User: How does a nanobody get a grip on a patch of loops and strands where greasy side chains sit among polar and charged ones? My target is a Rieske domain-containing protein from Bacteroidota.

Target sequence: MNKNSHLILFIILLNLCCNKDEFNFPDTNVNFFIYPNNPSSEGLHFPGGTLNIEGGVNGIIIFHDYLDNYIAYDRACTNNPLLSCEQVNLDTESVNILKCNCCPSNYLIFDGSVVNGPAQNSLKRYNTSFDGIVLRIFN

Starting nanobody: QVQLQESGGGLVQAGGSLRLSCKASGIIVSRSIMTWYRQAPGKERELVALIQPDGTIITVDSVKGRFTISRDNVQNTVYLEMNNLKPEDTAVYYCNAIDILRREQYWGQGTQVTVSS

Predicted structure:
Amino acid sequence: MNKNSHLILFIILLNLCCNKDEFNFPDTNVNFFIYPNNPSSEGLHFPGGTLNIEGGVNGIIIFHDYLDNYIAYDRACTNNPLLSCEQVNLDTESVNILKCNCCPSNYLIFDGSVVNGPAQNSLKRYNTSFDGIVLRIFN
Amino acid sequence: QVQLQESGGGLVQAGGSLRLSCKASGIIVSRSIMTWYRQAPGKERELVALIQPDGTIITVDSVKGRFTISRDNVQNTVYLEMNNLKPEDTAVYYCNAIDILRREQYWGQGTQVTVSS
Repeated sequence: MNKNSHLILFIILLNLCCNKDEFNFPDTNVNFFIYPNNPSSEGLHFPGGTLNIEGGVNGIIIFHDYLDNYIAYDRACTNNPLLSCEQVNLDTESVNILKCNCCPSNYLIFDGSVVNGPAQNSLKRYNTSFDGIVLRIFN
Repeated sequence: QVQLQESGGGLVQAGGSLRLSCKASGIIVSRSIMTWYRQAPGKERELVALIQPDGTIITVDSVKGRFTISRDNVQNTVYLEMNNLKPEDTAVYYCNAIDILRREQYWGQGTQVTVSS
């Protein structure tokens, strides 16, 4: 009788009982082309600025960071990303903070990390590439 | 040349306190976004606290009330006062500076904090 088979089953059961809730961000296709220097992209002209565009799960926010990179996040708050009110905006009172519209969650714009819950996961970040003229945002 | 030198790490028992220092040269801390990050083994680097040029402080929930970031503009130094330390605070702590005017980022070498249970 193989005692290792009972140990393997016990380990599997412990994993099922002790698994943390896994975060699942909704799937969506993202492939956008933005001209950061065009008048329609005024929010991206200088470091520290942002531009909101349609797309992703609940909109996309583009940040022109202080290192001259462009960072793109889904605006869906990771507390409950399927609720339309769970959408982050740039906080007017706290510099470099994204704040959820309908829960207390706050995020640091530099890397999308949670500053204040109830959210437990960083914002969904999209890939960006910039050739000096065209900014591509994609997954 | 810009340098960030961290010090003050070490081994401490749970419930203890440490004060990390990040002495800067080649930049002015009061005109920079100064950030403490940490990285535990096998985990991604995470934000701990930052202080912005206008004095605004951001501290993550997991250390709020236990950790305090501050700066001394005369010494050109940023501090992280860590109280009521827990084993989960064990990590390498990194000082980071974003010089907004130069649009450049700098990292310190890191200082180890180990909290024993």

Reply: It has to cover the greasy groups without leaving buried polar ones short of partners. All structures and effects on binding here are a model's predictions, with no assay behind them. Numbering runs sequentially along each chain, without an antibody scheme. Each step makes swaps in the nanobody and is compared with the parent sequence, the best one up to that point.

User: Suppose someone swaps in Leu50His/Arg103Leu. Would that be an upgrade for binding?

Reply: No, a large predicted downgrade, with no reliable pose. In the parent, Leu50 in CDR2 rests against the target's Leu108, and Arg103 in CDR3 touches its Pro47 and forms a salt bridge with its Asp68. Either a more polar residue at 50 or the lost charge could be responsible.

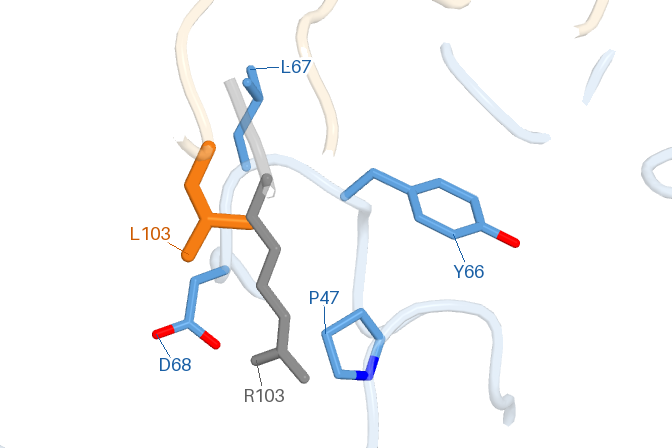
Arg103Leu near the target's Pro47 and Asp68, with the old side chain gray, the new one orange and target residues blue. Dashes in these pictures mark polar contacts in a single prediction; the text follows the consensus of the predictions, so the two can differ.

User: What is your verdict on Ile58Pro/Arg103Asp: a help, a hindrance or neither?

Reply: A severe hindrance in the prediction, again without a trustworthy pose. Ile58 in CDR2 normally covers the target's Ile97 and Val115. Proline may distort the backbone there, while aspartate at 103 would face the like charge of the target's Asp68. Their effects cannot be separated.

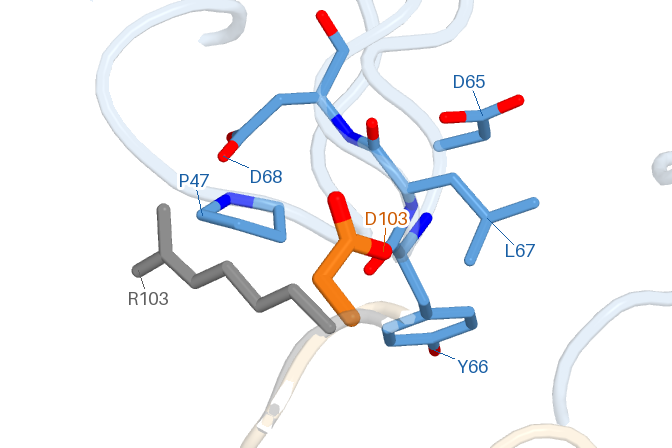
Arg103Asp, with the variant laid onto the earlier pose, near the target's Leu67 and Asp68.

User: Does Gln52Met strengthen or weaken the complex?

Reply: It is predicted to strengthen it. Gln52 in CDR2 hydrogen-bonds to the target's Asn96 and Val95 backbone. Methionine gives up those bonds and lies against Asn96 and Phe110, and the binder's Leu50 now reaches Phe110 too. Covering that aromatic ring seems worth more than the polar contacts. Met52 joins the parent sequence.

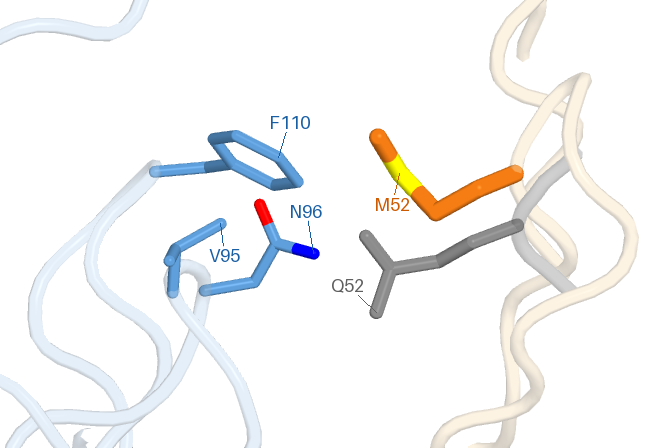
Gln52Met beside the target's Val95, Asn96 and Phe110.

User: Would Arg31Leu/Arg103Lys be an upgrade?

Reply: Yes, a predicted upgrade, and both swaps carry forward. Position 31 in CDR1 has no lasting contact with the target before or after. Lys103, like the arginine, touches the target's Leu67 and keeps the salt bridge to Asp68. The contacts do not explain the gain, so neither swap can claim it.

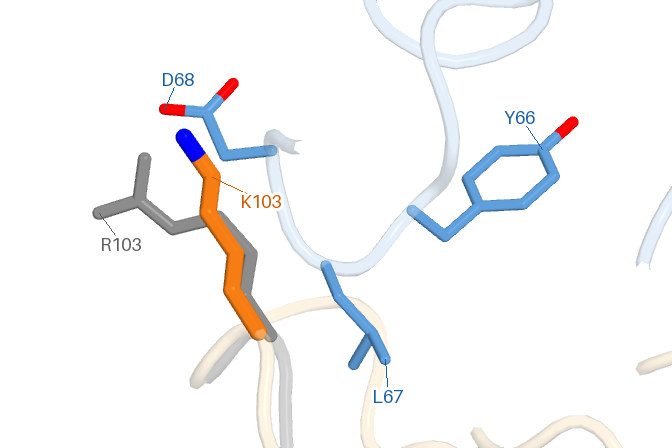
Arg103Lys beside the target's Tyr66, Leu67 and Asp68.

User: Is Ile33Val a help, a hindrance or neither?

Reply: A hindrance, the model says. Ile33 in CDR1 nestles against the target's Tyr66 and Phe110, whereas valine only grazes Phe110. Being one carbon smaller apparently leaves it short of the rings.

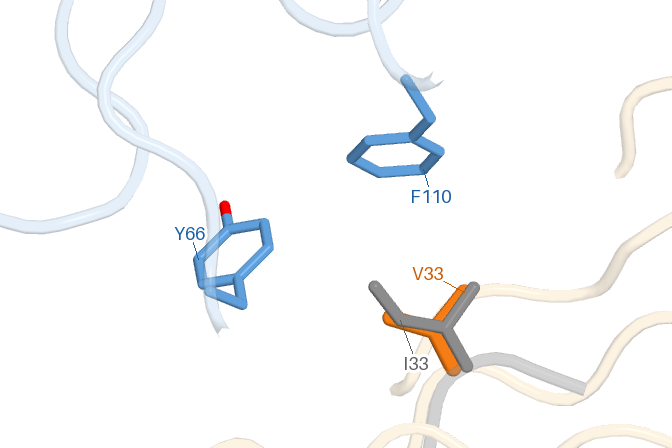
Ile33Val with the target's Tyr66 and Phe110.

User: Does Ile98Arg make the complex stronger or weaker?

Reply: Stronger, as modelled, so Arg98 enters the parent sequence. Ile98 in CDR3 only brushes the target's Tyr66 and Leu67, while arginine settles against Leu67, perhaps thanks to its long hydrocarbon stem.

The surroundings shift too. The binder's Leu47 gains contact with the target's Ser113, its Val60 meets Val115, and its Lys103 hydrogen-bonds to the Tyr66 backbone. Meanwhile its Ile33 leaves the target's Tyr66 and its Gln105 leaves Leu67. The benefit may come from this wider reseating.

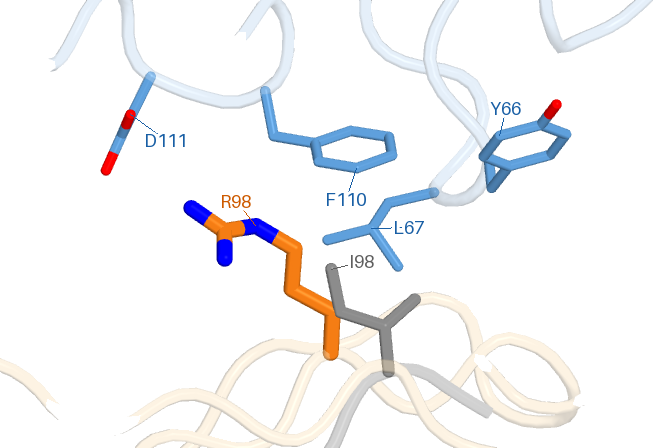
Ile98Arg among the target's Tyr66, Leu67, Phe110 and Asp111.

User: Suppose Arg98Asn goes in. Is that an upgrade?

Reply: No, a computed downgrade. Asparagine still touches the target's Leu67, so the contacts offer no clear reason. Arginine's length or charge may matter, and it stays.

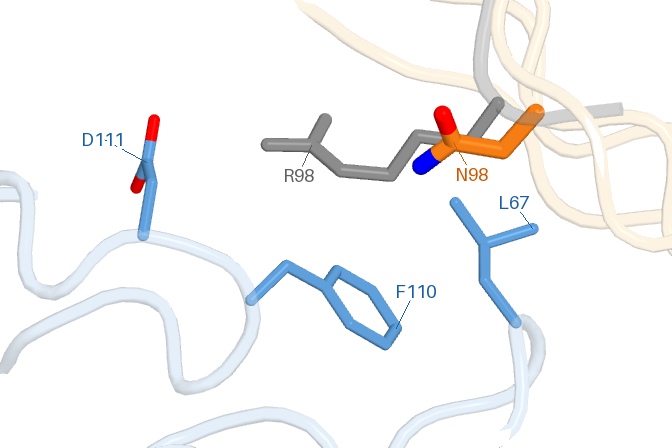
Arg98Asn near the target's Leu67, Phe110 and Asp111.

User: Your verdict on Ile100Phe: help, hindrance or neither?

Reply: Neither, really, by prediction. Both side chains at this CDR3 position lean on the target's Tyr66. With phenylalanine, the binder's Leu50, Ile58 and Lys103 lose their packing against the target's Phe110, Ile97 and Asp68, respectively. The larger ring brings no net benefit, and Ile100 remains.

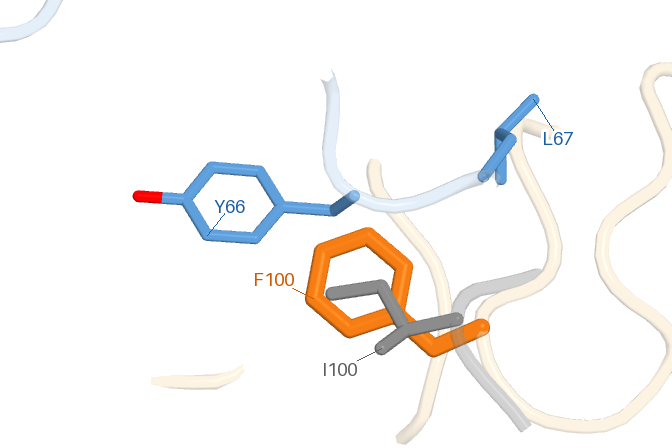
Ile100Phe beside the target's Tyr66 and Leu67.

User: Does Asp99Leu strengthen or weaken the complex?

Reply: It weakens the modelled complex greatly. Either residue at this CDR3 position only skims the target's Leu67. The binder's Gln105 regains contact with Leu67, but its Lys103 loses the hydrogen bond to the target's Tyr66 backbone. The harm may be indirect, through a change in the loop's shape.

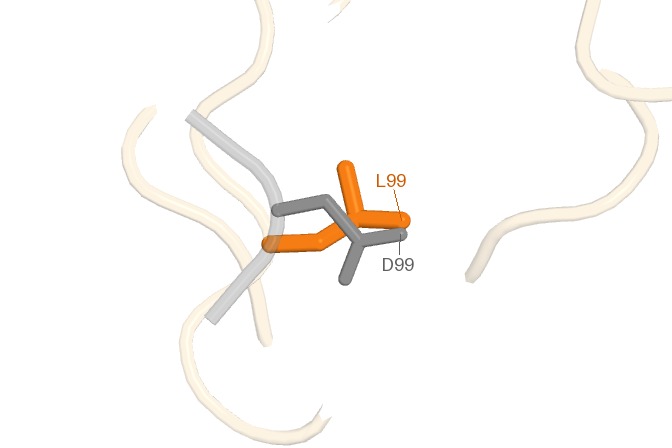
Asp99Leu, with no target residue close enough to be drawn.

User: Would swapping in Ile33Thr be an upgrade?

Reply: No, an expected downgrade. Threonine only glances off the target's Phe110, where isoleucine fits closely. The binder's Met52 picks up the target's Asn96, but its Ile58 loses Ile97 and its Lys103 loses the Asp68 salt bridge. As with valine, a shorter side chain seems to give poorer support.

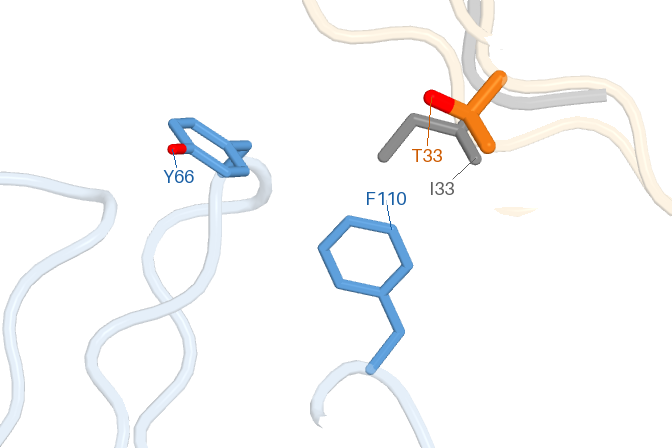
Ile33Thr with the target's Tyr66 and Phe110.

User: Is Leu50Phe/Asp99Phe a help, a hindrance or neither?

Reply: A major predicted hindrance, leaving no dependable pose. Leu50 fits against the target's Leu108 and Phe110, where a ring might be too bulky. But position 99 also receives a large greasy residue, and leucine there is costly alone, so the blame is uncertain.

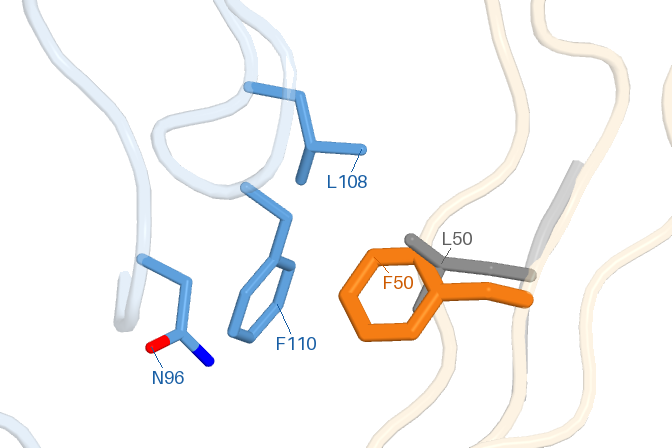
Leu50Phe near the target's Asn96, Leu108 and Phe110.

User: Does Ile33Ala/Ile100Glu tighten or loosen the complex?

Reply: It is predicted to loosen it. Ala33 loses hold of the target's Phe110, while Glu100 still lies against Tyr66. The binder's Arg98 gains contact with Phe110, and its Ile58 slips off the target's Ile97. The result fits the other truncations at 33, though glutamate may contribute.

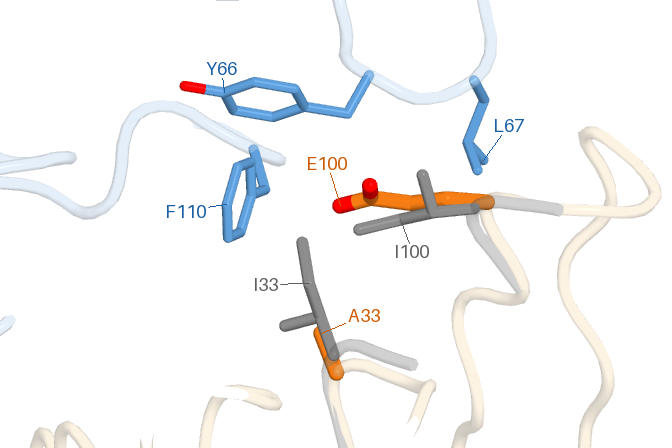
Ile33Ala/Ile100Glu with the target's Tyr66, Leu67 and Phe110.

User: Suppose someone tries Thr56Ile/Asp99Ala. An upgrade?

Reply: No, more of a wash in the prediction, so the parent stands. Position 56 in CDR2 makes no persistent target contact either way. Ala99 skims the target's Leu67 as aspartate does, and the binder's Leu50 loses Phe110. Unless Ile56 is compensating, the charge at 99 looks dispensable, which suggests that leucine's problem is greasy bulk.

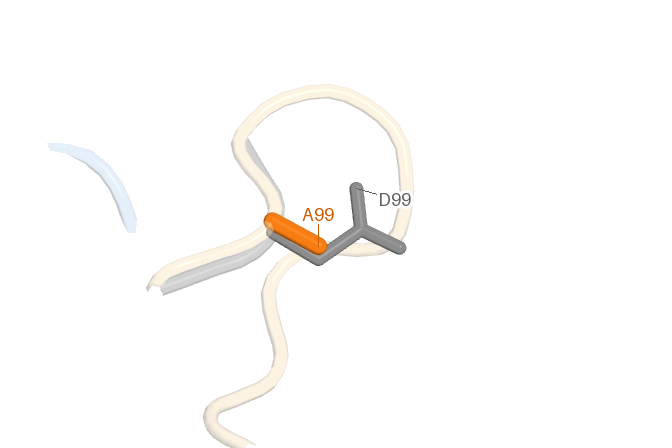
Asp99Ala, with no target residue near enough to be shown.

User: How do you judge Lys103Val: help, hindrance or neither?

Reply: A large hindrance, as computed. Valine still touches the target's Leu67 and Asp68, but loses both the salt bridge to Asp68 and the hydrogen bond to the Tyr66 backbone. Renewed contact between the binder's Gln105 and the target's Leu67 does not make up for that. This lone swap is the clearest evidence that 103 needs a long, positive side chain.

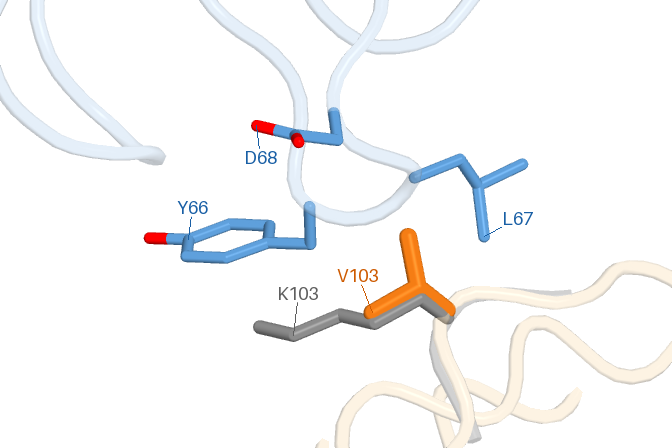
Lys103Val, with the old binder laid onto the new pose, beside the target's Tyr66, Leu67 and Asp68.

User: Does Lys103Arg/Glu104Ala strengthen or weaken the complex?

Reply: It does neither in the model, and the parent is kept. Arginine preserves the salt bridge to the target's Asp68 and the contact with Leu67, though not the bond to the Tyr66 backbone. Position 104 in CDR3 only brushes Leu67 with either residue. Both positive residues appear workable at 103.

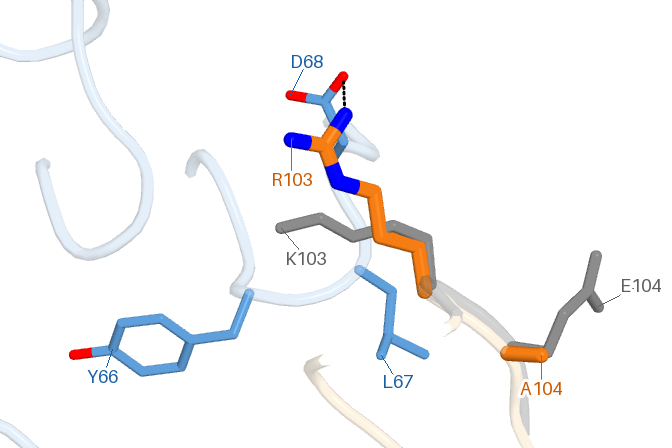
Lys103Arg/Glu104Ala near the target's Tyr66, Leu67 and Asp68.

User: Would Thr56His be an upgrade?

Reply: No, a predicted wash, so it is not retained. Histidine reaches the target's Val95, whereas threonine has no stable partner. An added contact, probably at the rim of the interface, need not improve a design.

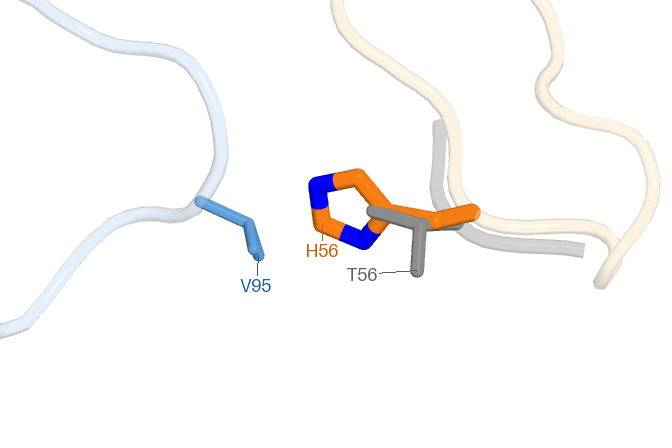
Thr56His beside the target's Val95.

User: What about Arg98Leu/Asp99Pro: help, hindrance or neither?

Reply: A serious hindrance by prediction, with no credible pose. The pair removes the arginine that rests on the target's Leu67 and constrains the backbone next to it. Either change might unsettle CDR3.

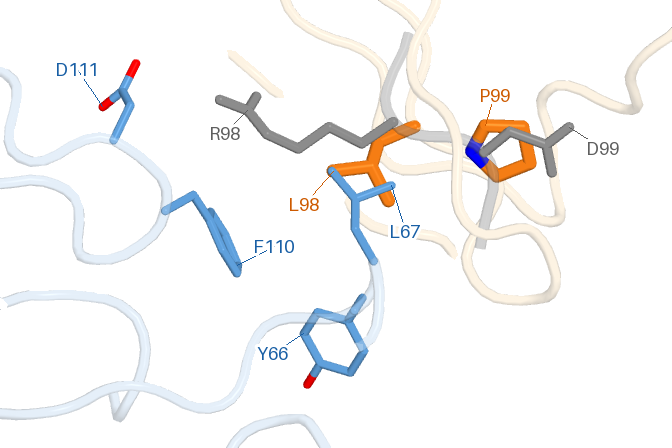
Arg98Leu/Asp99Pro near the target's Tyr66, Leu67, Phe110 and Asp111.

User: Does Ile100Leu make the complex stronger or weaker?

Reply: Neither, as modelled, so isoleucine stays. Leucine keeps the contact with the target's Tyr66, while the binder's Ile58 and Lys103 lose packing against the target's Ile97 and Asp68, respectively. Along with phenylalanine, it suggests that the exact hydrophobic shape matters little here.

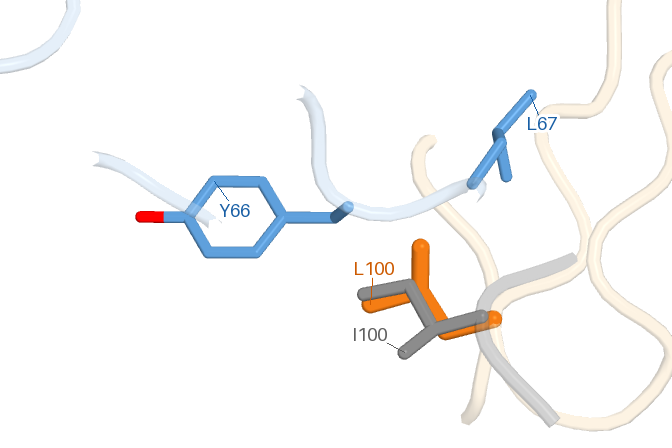
Ile100Leu beside the target's Tyr66 and Leu67.

User: Which design comes out best overall?

Reply: The one carrying Arg31Leu/Gln52Met/Ile98Arg/Arg103Lys. It is predicted to be far better than the start, and its interface is modelled with confidence.

Final nanobody: QVQLQESGGGLVQAGGSLRLSCKASGIIVSLSIMTWYRQAPGKERELVALIMPDGTIITVDSVKGRFTISRDNVQNTVYLEMNNLKPEDTAVYYCNARDILRKEQYWGQGTQVTVSS

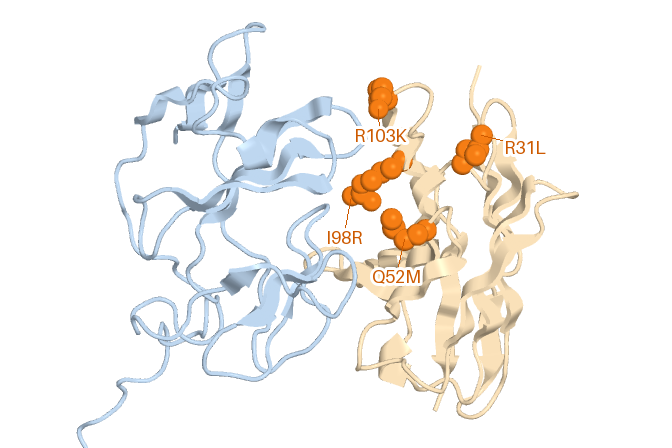
The whole final complex, with the target pale blue, the binder pale orange and side chains that differ from the start as orange spheres.

User: So what does this target want from a binder?

Reply: The predictions favor hydrophobic cover for the target's Phe110, supplied by the binder's Ile33, Leu50 and Met52. Isoleucine outperforms shorter residues at 33, and methionine beats glutamine at 52. Along the target's Tyr66 to Asp68, they favor lysine or arginine at binder position 103 for the salt bridge, arginine at 98 against Leu67, and any of isoleucine, leucine or phenylalanine at 100 against Tyr66.

Other modelled contacts extend this surface, though no step tests them in isolation. The binder's Leu47 and Leu50 meet the target's Leu108, its Ile58 covers Ile97 and Val115, and its Val60 also touches Val115. In the framework, Tyr37 hydrogen-bonds to the target's Asp111, and Asp61 pairs backbone to backbone with the target's Val115.

The predictions argue against removing the positive charge at 103, shrinking 33, or putting a bulky hydrophobic residue at 99, however slight its contact with the target. Proline at 58 or 99 and replacements for Leu50 are also suspect, although that evidence comes only from paired swaps.